Student: The target is a DUF4258 domain-containing protein from Haloferax.

Target sequence: MAVEPPPAEFTAYEPTRHVIQHAKGLSKGPNRHVDADLLRECIESGAARKVNRGMWRFEKEIAGVEFAVVVSSDSNEIITAFPTVVNRAEAEHIGYWADDELDDLEAAQEYHEQKPREY

Starting binder: HHISPTIFFFMRMLFIDTLKTGFSLKETREDLEDFFLFVAKKKGLEHDPSYLKQVKDLINELIGQYEELKNN

Co-folded model of the target and the binder:
């Protein structure tokens, strides 16, 4: 119970957000649903929970895929983000994510699951 | 073949994570390479020289951007 939750405004994370936004154009491909707006949605409307000293997660399900955005409450920086659960059947039913996006989200989720960090 | 925007986004997240947790640039590059090798295996591209070159070029570009920002 010791510390207050981190800011629930995406703009509070300016240095990391700026880096992510400026580097966004280094890859190309069809329809993109994973970008800075995903980070904003998780931070501003997700559930915050403390995961370590000075570290919090904002967790949100988006169209059958659950995401976590890890932040430092000490420096107000985004540390990382990753999918935590891909409910493939639900996601396919909703139809927001393309099949190749879901393949990639599953790969990212599985990779993160194999190499846990303290958060 | 190209690296999807989805994979590229999470590569960037992994890159930021390793830098924030005190990894050296060598360790950071290795972690990014491990991530892309994992993805390549799932796509059946782990032996595709063109895909692997794209991965290497992208990692080099990302690290170069960080070094440029760090020097400013």
């Amino acid at each position: 119970m010791a510390v207050e939750p981190p800011p629930a405004e995406f703009t509070a994370y300016e240095p990391t957000r700026h880096v992510i936004q400026h580097a966004k154009g280094l890859s190309k491909g069809p329809n993109r649903h994973v970008d800075a707006d995903l980070l904003r949605e998780c931070i501003e409307s997700g559930a915050a929970r403390k995961v370590n000293r000075g570290m919090w997660r904002f967790e949100k399900e988006i169209a059958g895929v659950e995401f976590a955005v890890v932040v430092s409450s000490d420096s107000n920086e985004i540390i990382t983000a990753f999918p935590t659960v891909v409910n493939r059947a639900e996601a396919e039913h909703i139809g927001y994510w393309a099949d190749d996006e879901l393949d990639d989200l599953e790969a990212a989720q599985e990779y993160h699951e194999q190499k846990p960090r303290e958060y | 073949h190209h690296i999807s925007p989805t994979i590229f986004f999470f590569m960037r997240m992994l890159f930021i994570d390793t830098l924030k947790t005190g990894f050296s640039l060598k360790e950071t590059r290795e972690d990014l390479e491990d991530f892309f090798l994992f993805v390549a295996k799932k796509k059946g591209l782990e032996h595709d020289p063109s895909y692997l070159k794209q991965v290497k070029d992208l990692i080099n570009e990302l690290i170069g951007q960080y070094e440029e920002l760090k020097n400013n």

Tutor: Every interface here is a computed model, and the effects on binding are predicted from those models, not measured.

Student: The first mutant is I7Y. In the binder's first helix, I7 rests against the target's D104. What does tyrosine do there?

Tutor: Predicted affinity falls relative to the starting binder. Y7 still meets D104, but binder D31 loses its hydrogen bonding to target Y111 and its salt bridge to R117. The bulky ring may shift how the binder sits.

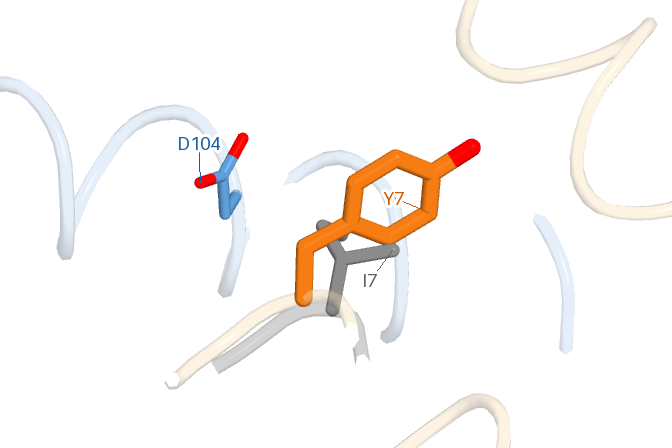
I7Y beside target D104, with the old side chain gray, the new one orange and target residues blue. Here and below, any dashes link polar atoms that lie close in one sampled model; some don't hold up in repeat predictions, and the text doesn't count them.

Student: In helix 2, binder K42 touches target A107 and forms a salt bridge with E110. What about K42L?

Tutor: The predicted loss is large, and the mutant cannot be placed reliably on the target. Leucine cannot pair with glutamate, which suggests that the positive charge matters here.

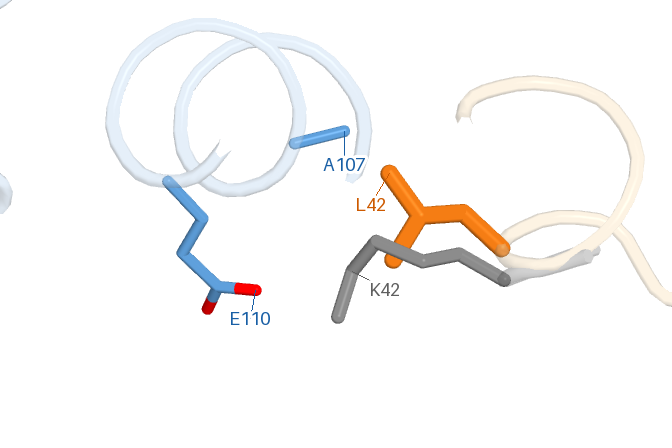
K42L overlaid on the earlier pose, with target A107 and E110.

Student: F9Y adds a hydroxyl to a helix 1 ring lying against target V34, D35 and L39. How does it fare?

Tutor: It underperforms in silico. Y9 keeps those neighbours and hydrogen-bonds to the D35 backbone, while binder D31 loses a backbone hydrogen bond with target Y111. Partly burying the hydroxyl may cost more than its new bond repays.

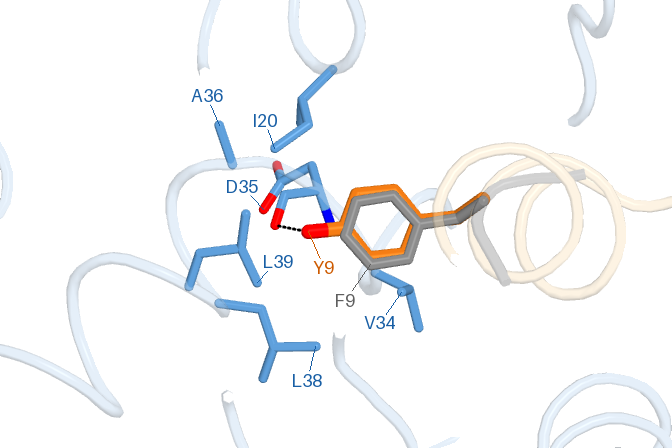
F9Y among target V34, D35, L38 and L39.

Student: Binder F35, in helix 2, leans on target Y111. What happens with F35R?

Tutor: This substitution is predicted to diminish binding. Arginine still reaches Y111, but it brings a positive charge close to target R117, so repulsion is a likely cause.

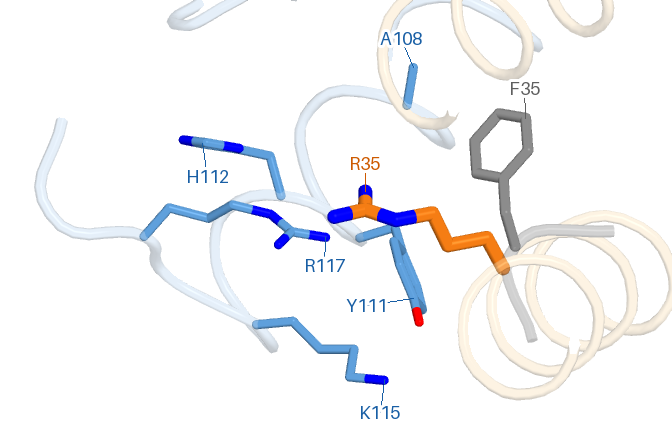
F35R near target Y111, K115 and R117.

Student: And M13F? This helix 1 methionine contacts target I20, T80 and A81, with a backbone hydrogen bond to T80.

Tutor: Predicted affinity falls. The ring additionally reaches target L39 and I78, but the T80 bond disappears, as does the backbone pairing of binder D17 with target I79. A rigid side chain may wedge the helix away from that target strand.

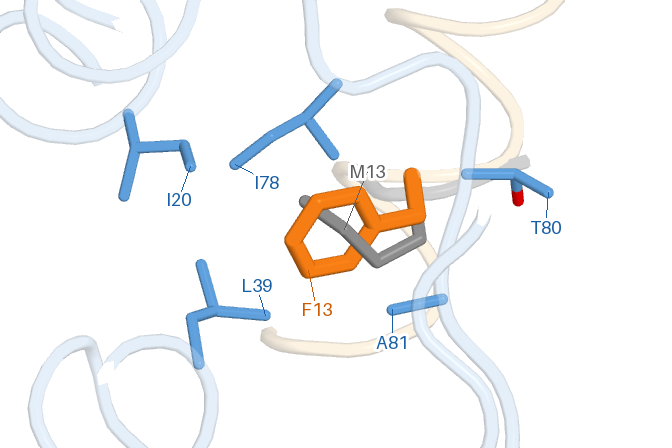
M13F with target I20, L39, I78, T80 and A81.

Student: E61D shortens a helix 3 residue that has no consistent contact with the target. What follows?

Tutor: Predicted affinity is about the same, so the starting binder remains the running best. D61 only grazes target L26. Some contacts shift elsewhere, but a peripheral substitution that preserves charge seems to matter little.

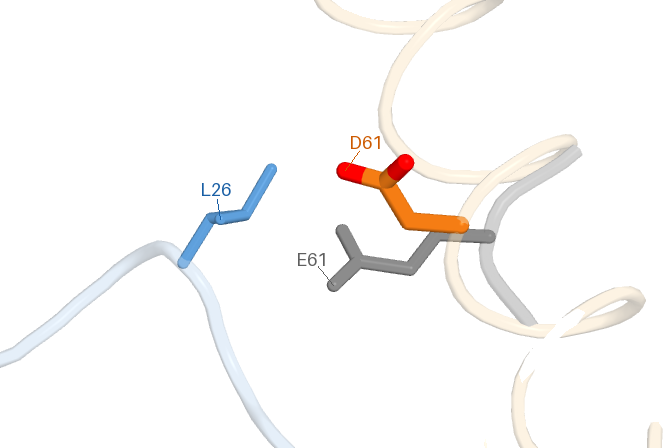
E61D beside target L26.

Student: Binder D34, in helix 2, just brushes target Y111 and K115. How does D34V do?

Tutor: Predicted affinity falls sharply, and no dependable bound arrangement emerges. Such light contacts don't explain the size of the loss. The acid might complement the positive charge around K115, or valine, a poor helix former, might unsettle the helix.

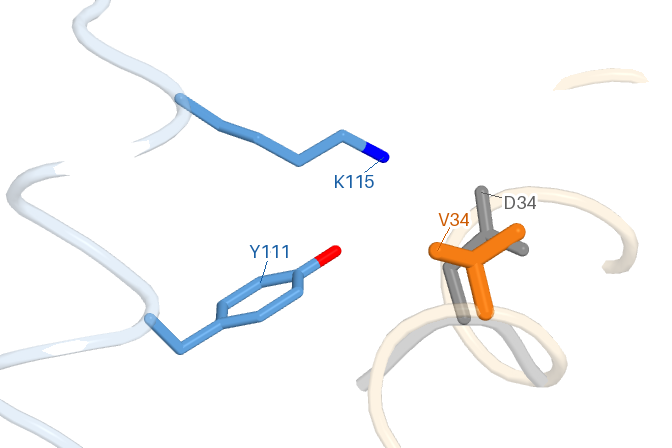
D34V overlaid on the earlier pose, with target Y111 and K115.

Student: F10D/K20H alters helix 1 twice. Binder F10 nestles among target V34, F67, A81, F82, P83, L105 and A108, while binder K20 pairs with target E77. What is the result?

Tutor: A large predicted loss, with no convincing placement on the target. Putting aspartate in a hydrophobic pocket is probably costly, and mostly neutral histidine is a poor salt-bridge partner. This mutant cannot separate the two effects.

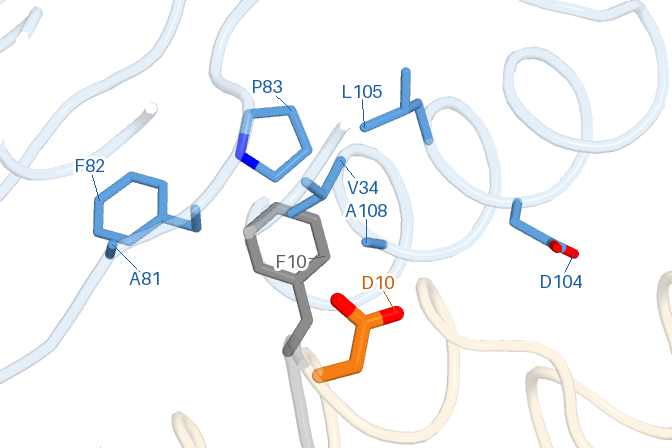
F10D overlaid on the earlier pose, with target V34, F82, P83, L105 and A108.

Student: In helix 1, binder F8 lies against the target's loop residues L26 and S27. What does F8Q do?

Tutor: It is predicted to boost binding and becomes the running best. Q8 keeps L26 but leaves S27, and binder D31 loses its salt bridge to target R117, so the contacts don't account for the gain. A polar side chain may simply suit this spot better.

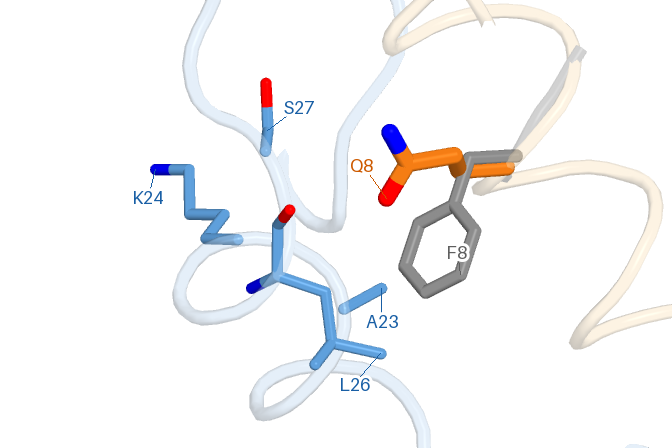
F8Q near target A23, K24, L26 and S27.

Student: With Q8 in place, what about T6I? That helix 1 threonine touches target D104 and L105.

Tutor: Predicted affinity holds level, and T6 stays. Isoleucine extends to target V34 and E101 as well, but the added surface apparently brings no net benefit.

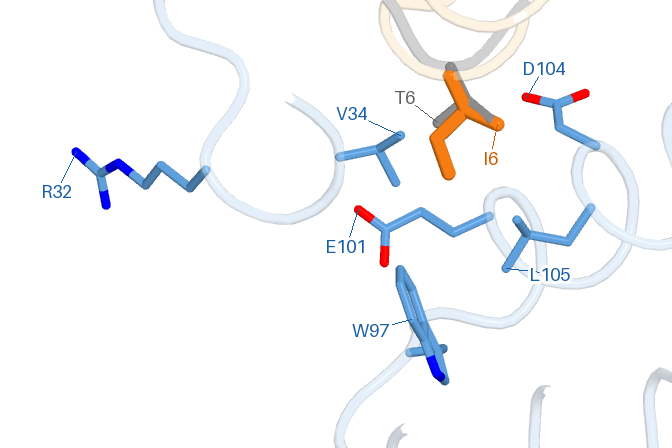
T6I among target V34, E101, D104 and L105.

Student: I7H returns to the binder isoleucine that rests on target D104. How does histidine compare?

Tutor: It underperforms badly in silico. H7 touches D104 and hydrogen-bonds to its backbone, yet binder F10, R12 and D17 lose contact with target A108, L26 and Y119, respectively. As with tyrosine, a ring here may disturb the wider fit.

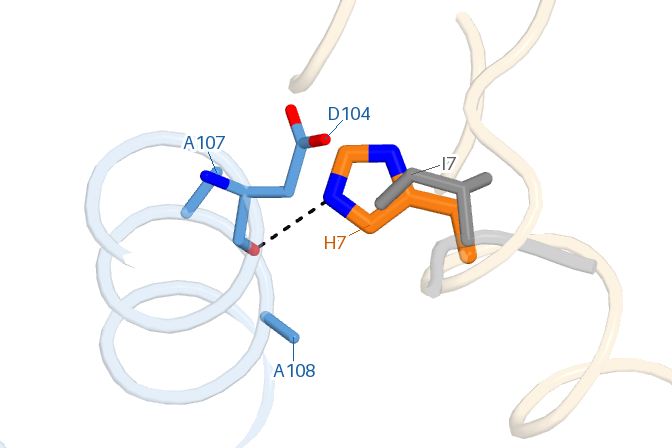
I7H with target D104, A107 and A108.

Student: In the running best, D31 of helix 2 forms a salt bridge with target K115. What comes of D31E?

Tutor: Predicted affinity rises, and the running best now carries F8Q/D31E. E31 keeps the bridge and hydrogen-bonds to target Y111, while binder D34 also pairs with K115. The longer side chain plausibly lets both acids settle around that lysine.

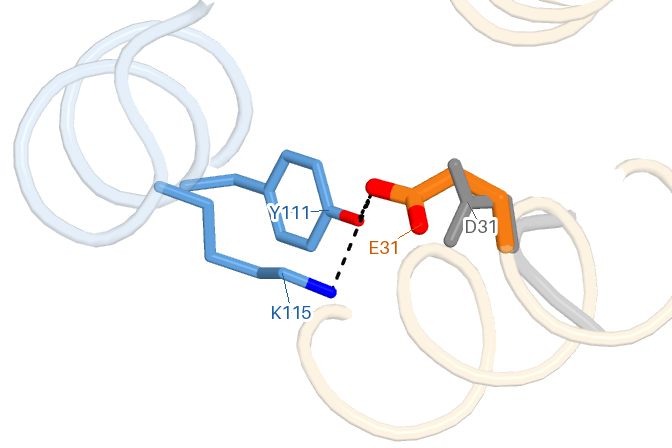
D31E beside target Y111 and K115.

Student: M13I/E31M replaces that glutamate along with binder M13, which now touches target I20, L39, T80 and A81. How does the pair fare?

Tutor: It is predicted to diminish binding greatly. I13 retains only T80 and A81, without the backbone hydrogen bond. M31 loses the salt bridge and merely skims Y111, and binder F10 slips from target F67 and A81. Poorer packing and lost charge could both contribute.

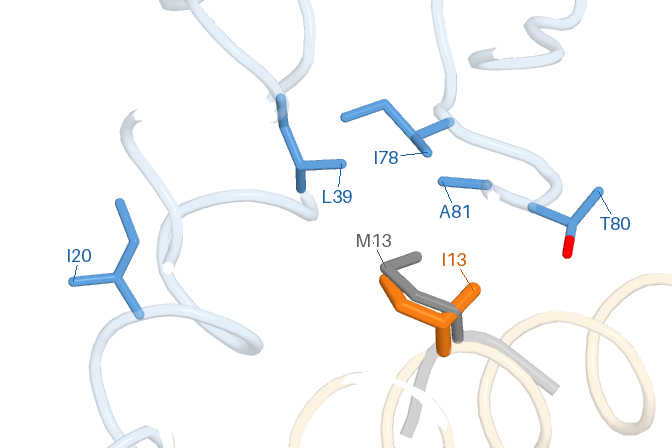
M13I with target I20, L39, I78, T80 and A81.

Student: F35A removes the helix 2 ring that leans on target Y111. What is the effect?

Tutor: It ties with the running best in silico and is not carried forward. Alanine still touches Y111. The ring looks dispensable, which supports charge as the trouble with F35R.

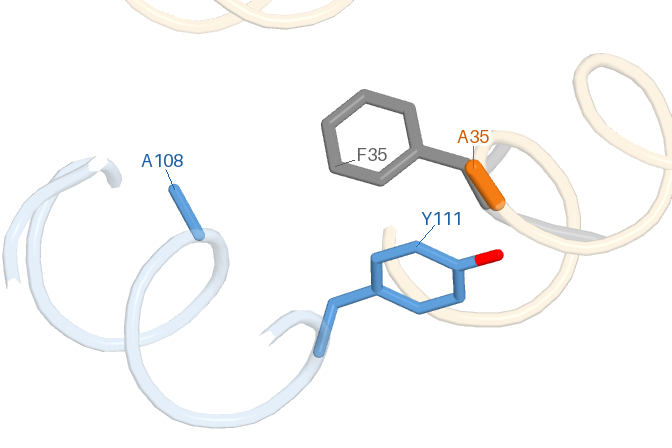
F35A near target A108 and Y111.

Student: What about D17Q/K42E? In helix 1, binder D17 pairs backbones with target I79, touches T80, hydrogen-bonds to Y119 and forms a salt bridge with R117. Binder K42 still meets target A107 and E110.

Tutor: Predicted affinity falls steeply, leaving no trustworthy model of the complex. Q17 would give up the charge pairing with R117, and E42 would face another acid. Either could hurt, and D17Q has no single mutant to show its share.

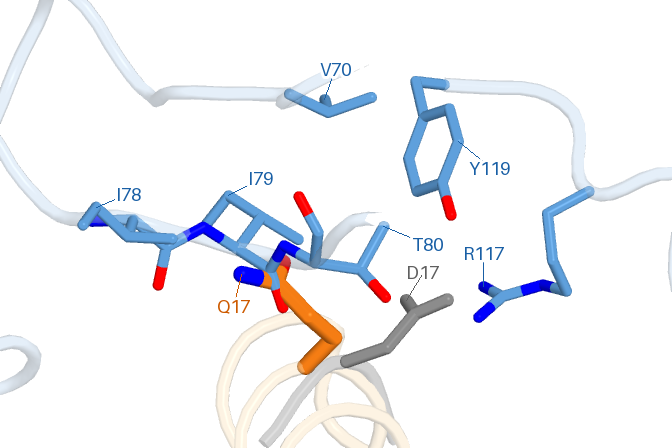
D17Q overlaid on the earlier pose, with target I79, T80, R117 and Y119.

Student: F9W enlarges the binder ring beside target V34, D35 and L39. Where does it rank?

Tutor: Predicted binding is essentially unchanged, so F9 stays. Tryptophan also reaches target A23, L38 and A81 and hydrogen-bonds to the A23 backbone, but binder M13 and I16 lose some packing, perhaps cancelling the benefit. Size alone therefore seems unlikely to explain the predicted loss with F9Y.

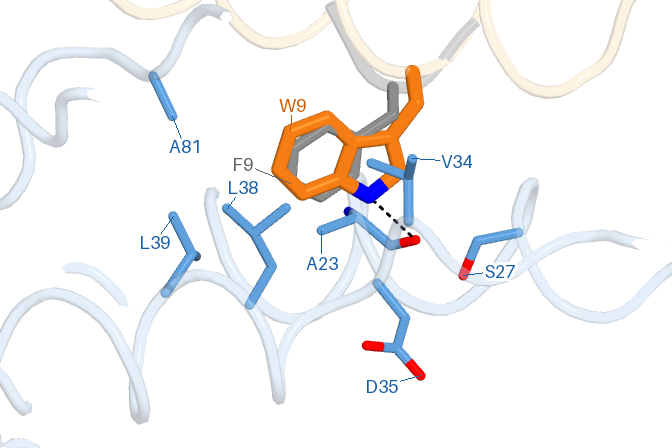
F9W among target A23, V34, D35, L38, L39 and A81.

Student: F10I puts isoleucine where binder F10 fills the pocket lined by target V34, F82, L105 and their neighbours. What happens?

Tutor: It performs about as well in silico, and F10 is retained. I10 contacts only target A108, and binder L14 leaves target Y111, so the contacts don't explain the tie. Set beside F10D/K20H, it hints that being nonpolar matters more here than being aromatic.

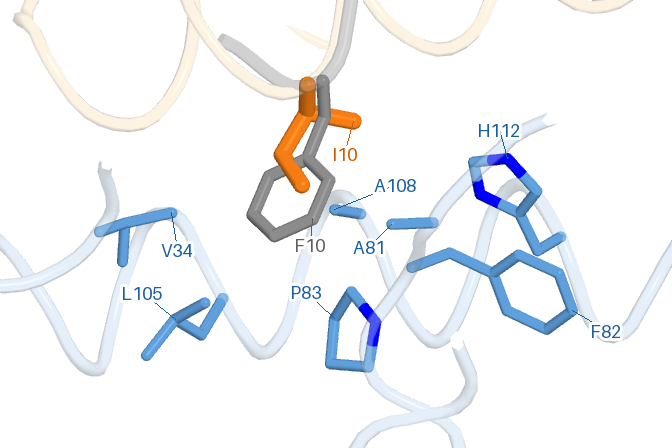
I10 replacing F10, with target V34, F82, L105 and A108.

Student: And I7S, which puts a small polar residue in place of the isoleucine against target D104?

Tutor: Predicted affinity hardly moves, and the running best keeps I7. Serine makes only glancing contact with D104. Isoleucine's packing thus seems to add little, and tyrosine and histidine probably suffer from their bulky rings.

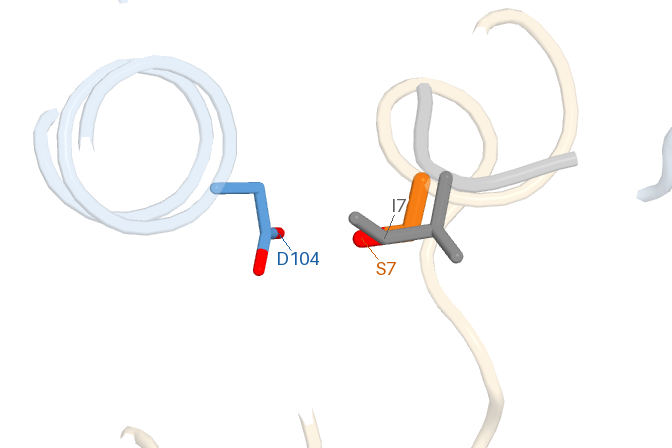
I7S beside target D104.

Student: L19V/L25E changes binder leucines in helices 1 and 2, neither in regular contact with the target. How does that mutant do?

Tutor: It outperforms the running best in silico and takes its place. Neither new residue engages the target steadily. Elsewhere, binder T6 and D17 gain packing against target V34 and R117, respectively, while target Y111 loses its contact with binder L14 and its hydrogen bond with E31. The effect may be indirect, through helix packing or overall charge, and neither substitution can be credited alone.

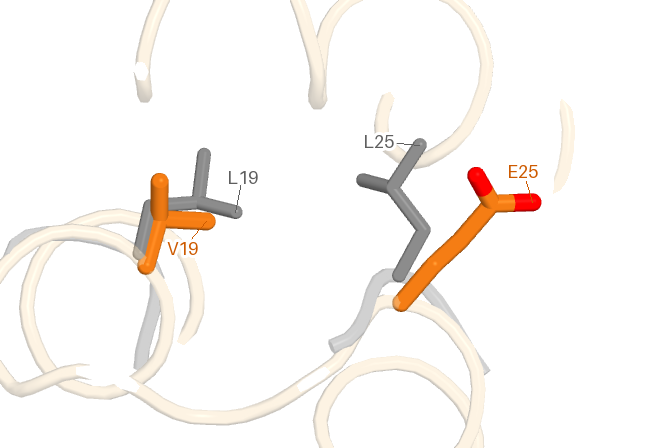
L19V/L25E, with no target residue near enough to be drawn.

Student: Which design ranks highest overall?

Tutor: The one carrying F8Q/L19V/L25E/D31E, with a large predicted gain over the start and a confidently modelled interface.

Final binder: HHISPTIQFFMRMLFIDTVKTGFSEKETREELEDFFLFVAKKKGLEHDPSYLKQVKDLINELIGQYEELKNN

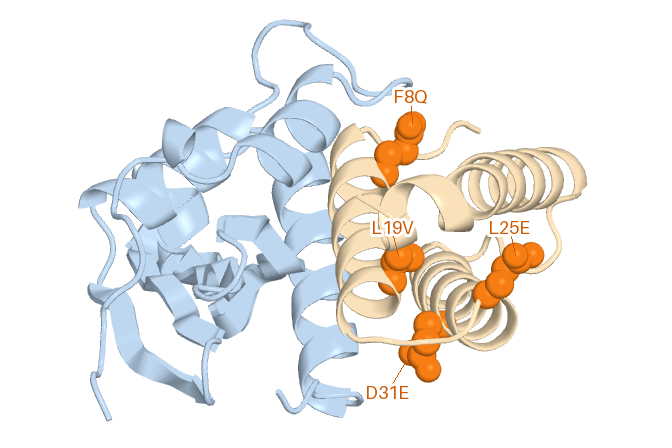
The whole final complex, with the target pale blue, the binder pale orange and the side chains of F8Q/L19V/L25E/D31E as orange spheres.

Student: So what does this target want from a binder?

Tutor: The predictions favor a nonpolar face on helix 1. That means phenylalanine or tryptophan at binder position 9, phenylalanine or isoleucine at 10, and flexible methionine at 13, beside the target strand whose backbone pairs with binder D17. Nearby, glutamine is preferred to phenylalanine at 8.

Around that face they favor complementary charges: binder E31 and D34 by target K115, and binder K42 by target E110. Binder D17 and K20 pair with target R117 and E77, though the evidence for needing them comes from double mutants. Away from the interface, V19 and E25 are favored as a pair.

They disfavor tyrosine or histidine at binder position 7, tyrosine at 9, phenylalanine at 13, arginine at 35, and nonpolar replacements for the charges at 34 and 42. An added contact or hydrogen bond is not enough to give a predicted gain, so each substitution is best judged by what it does to the whole interface.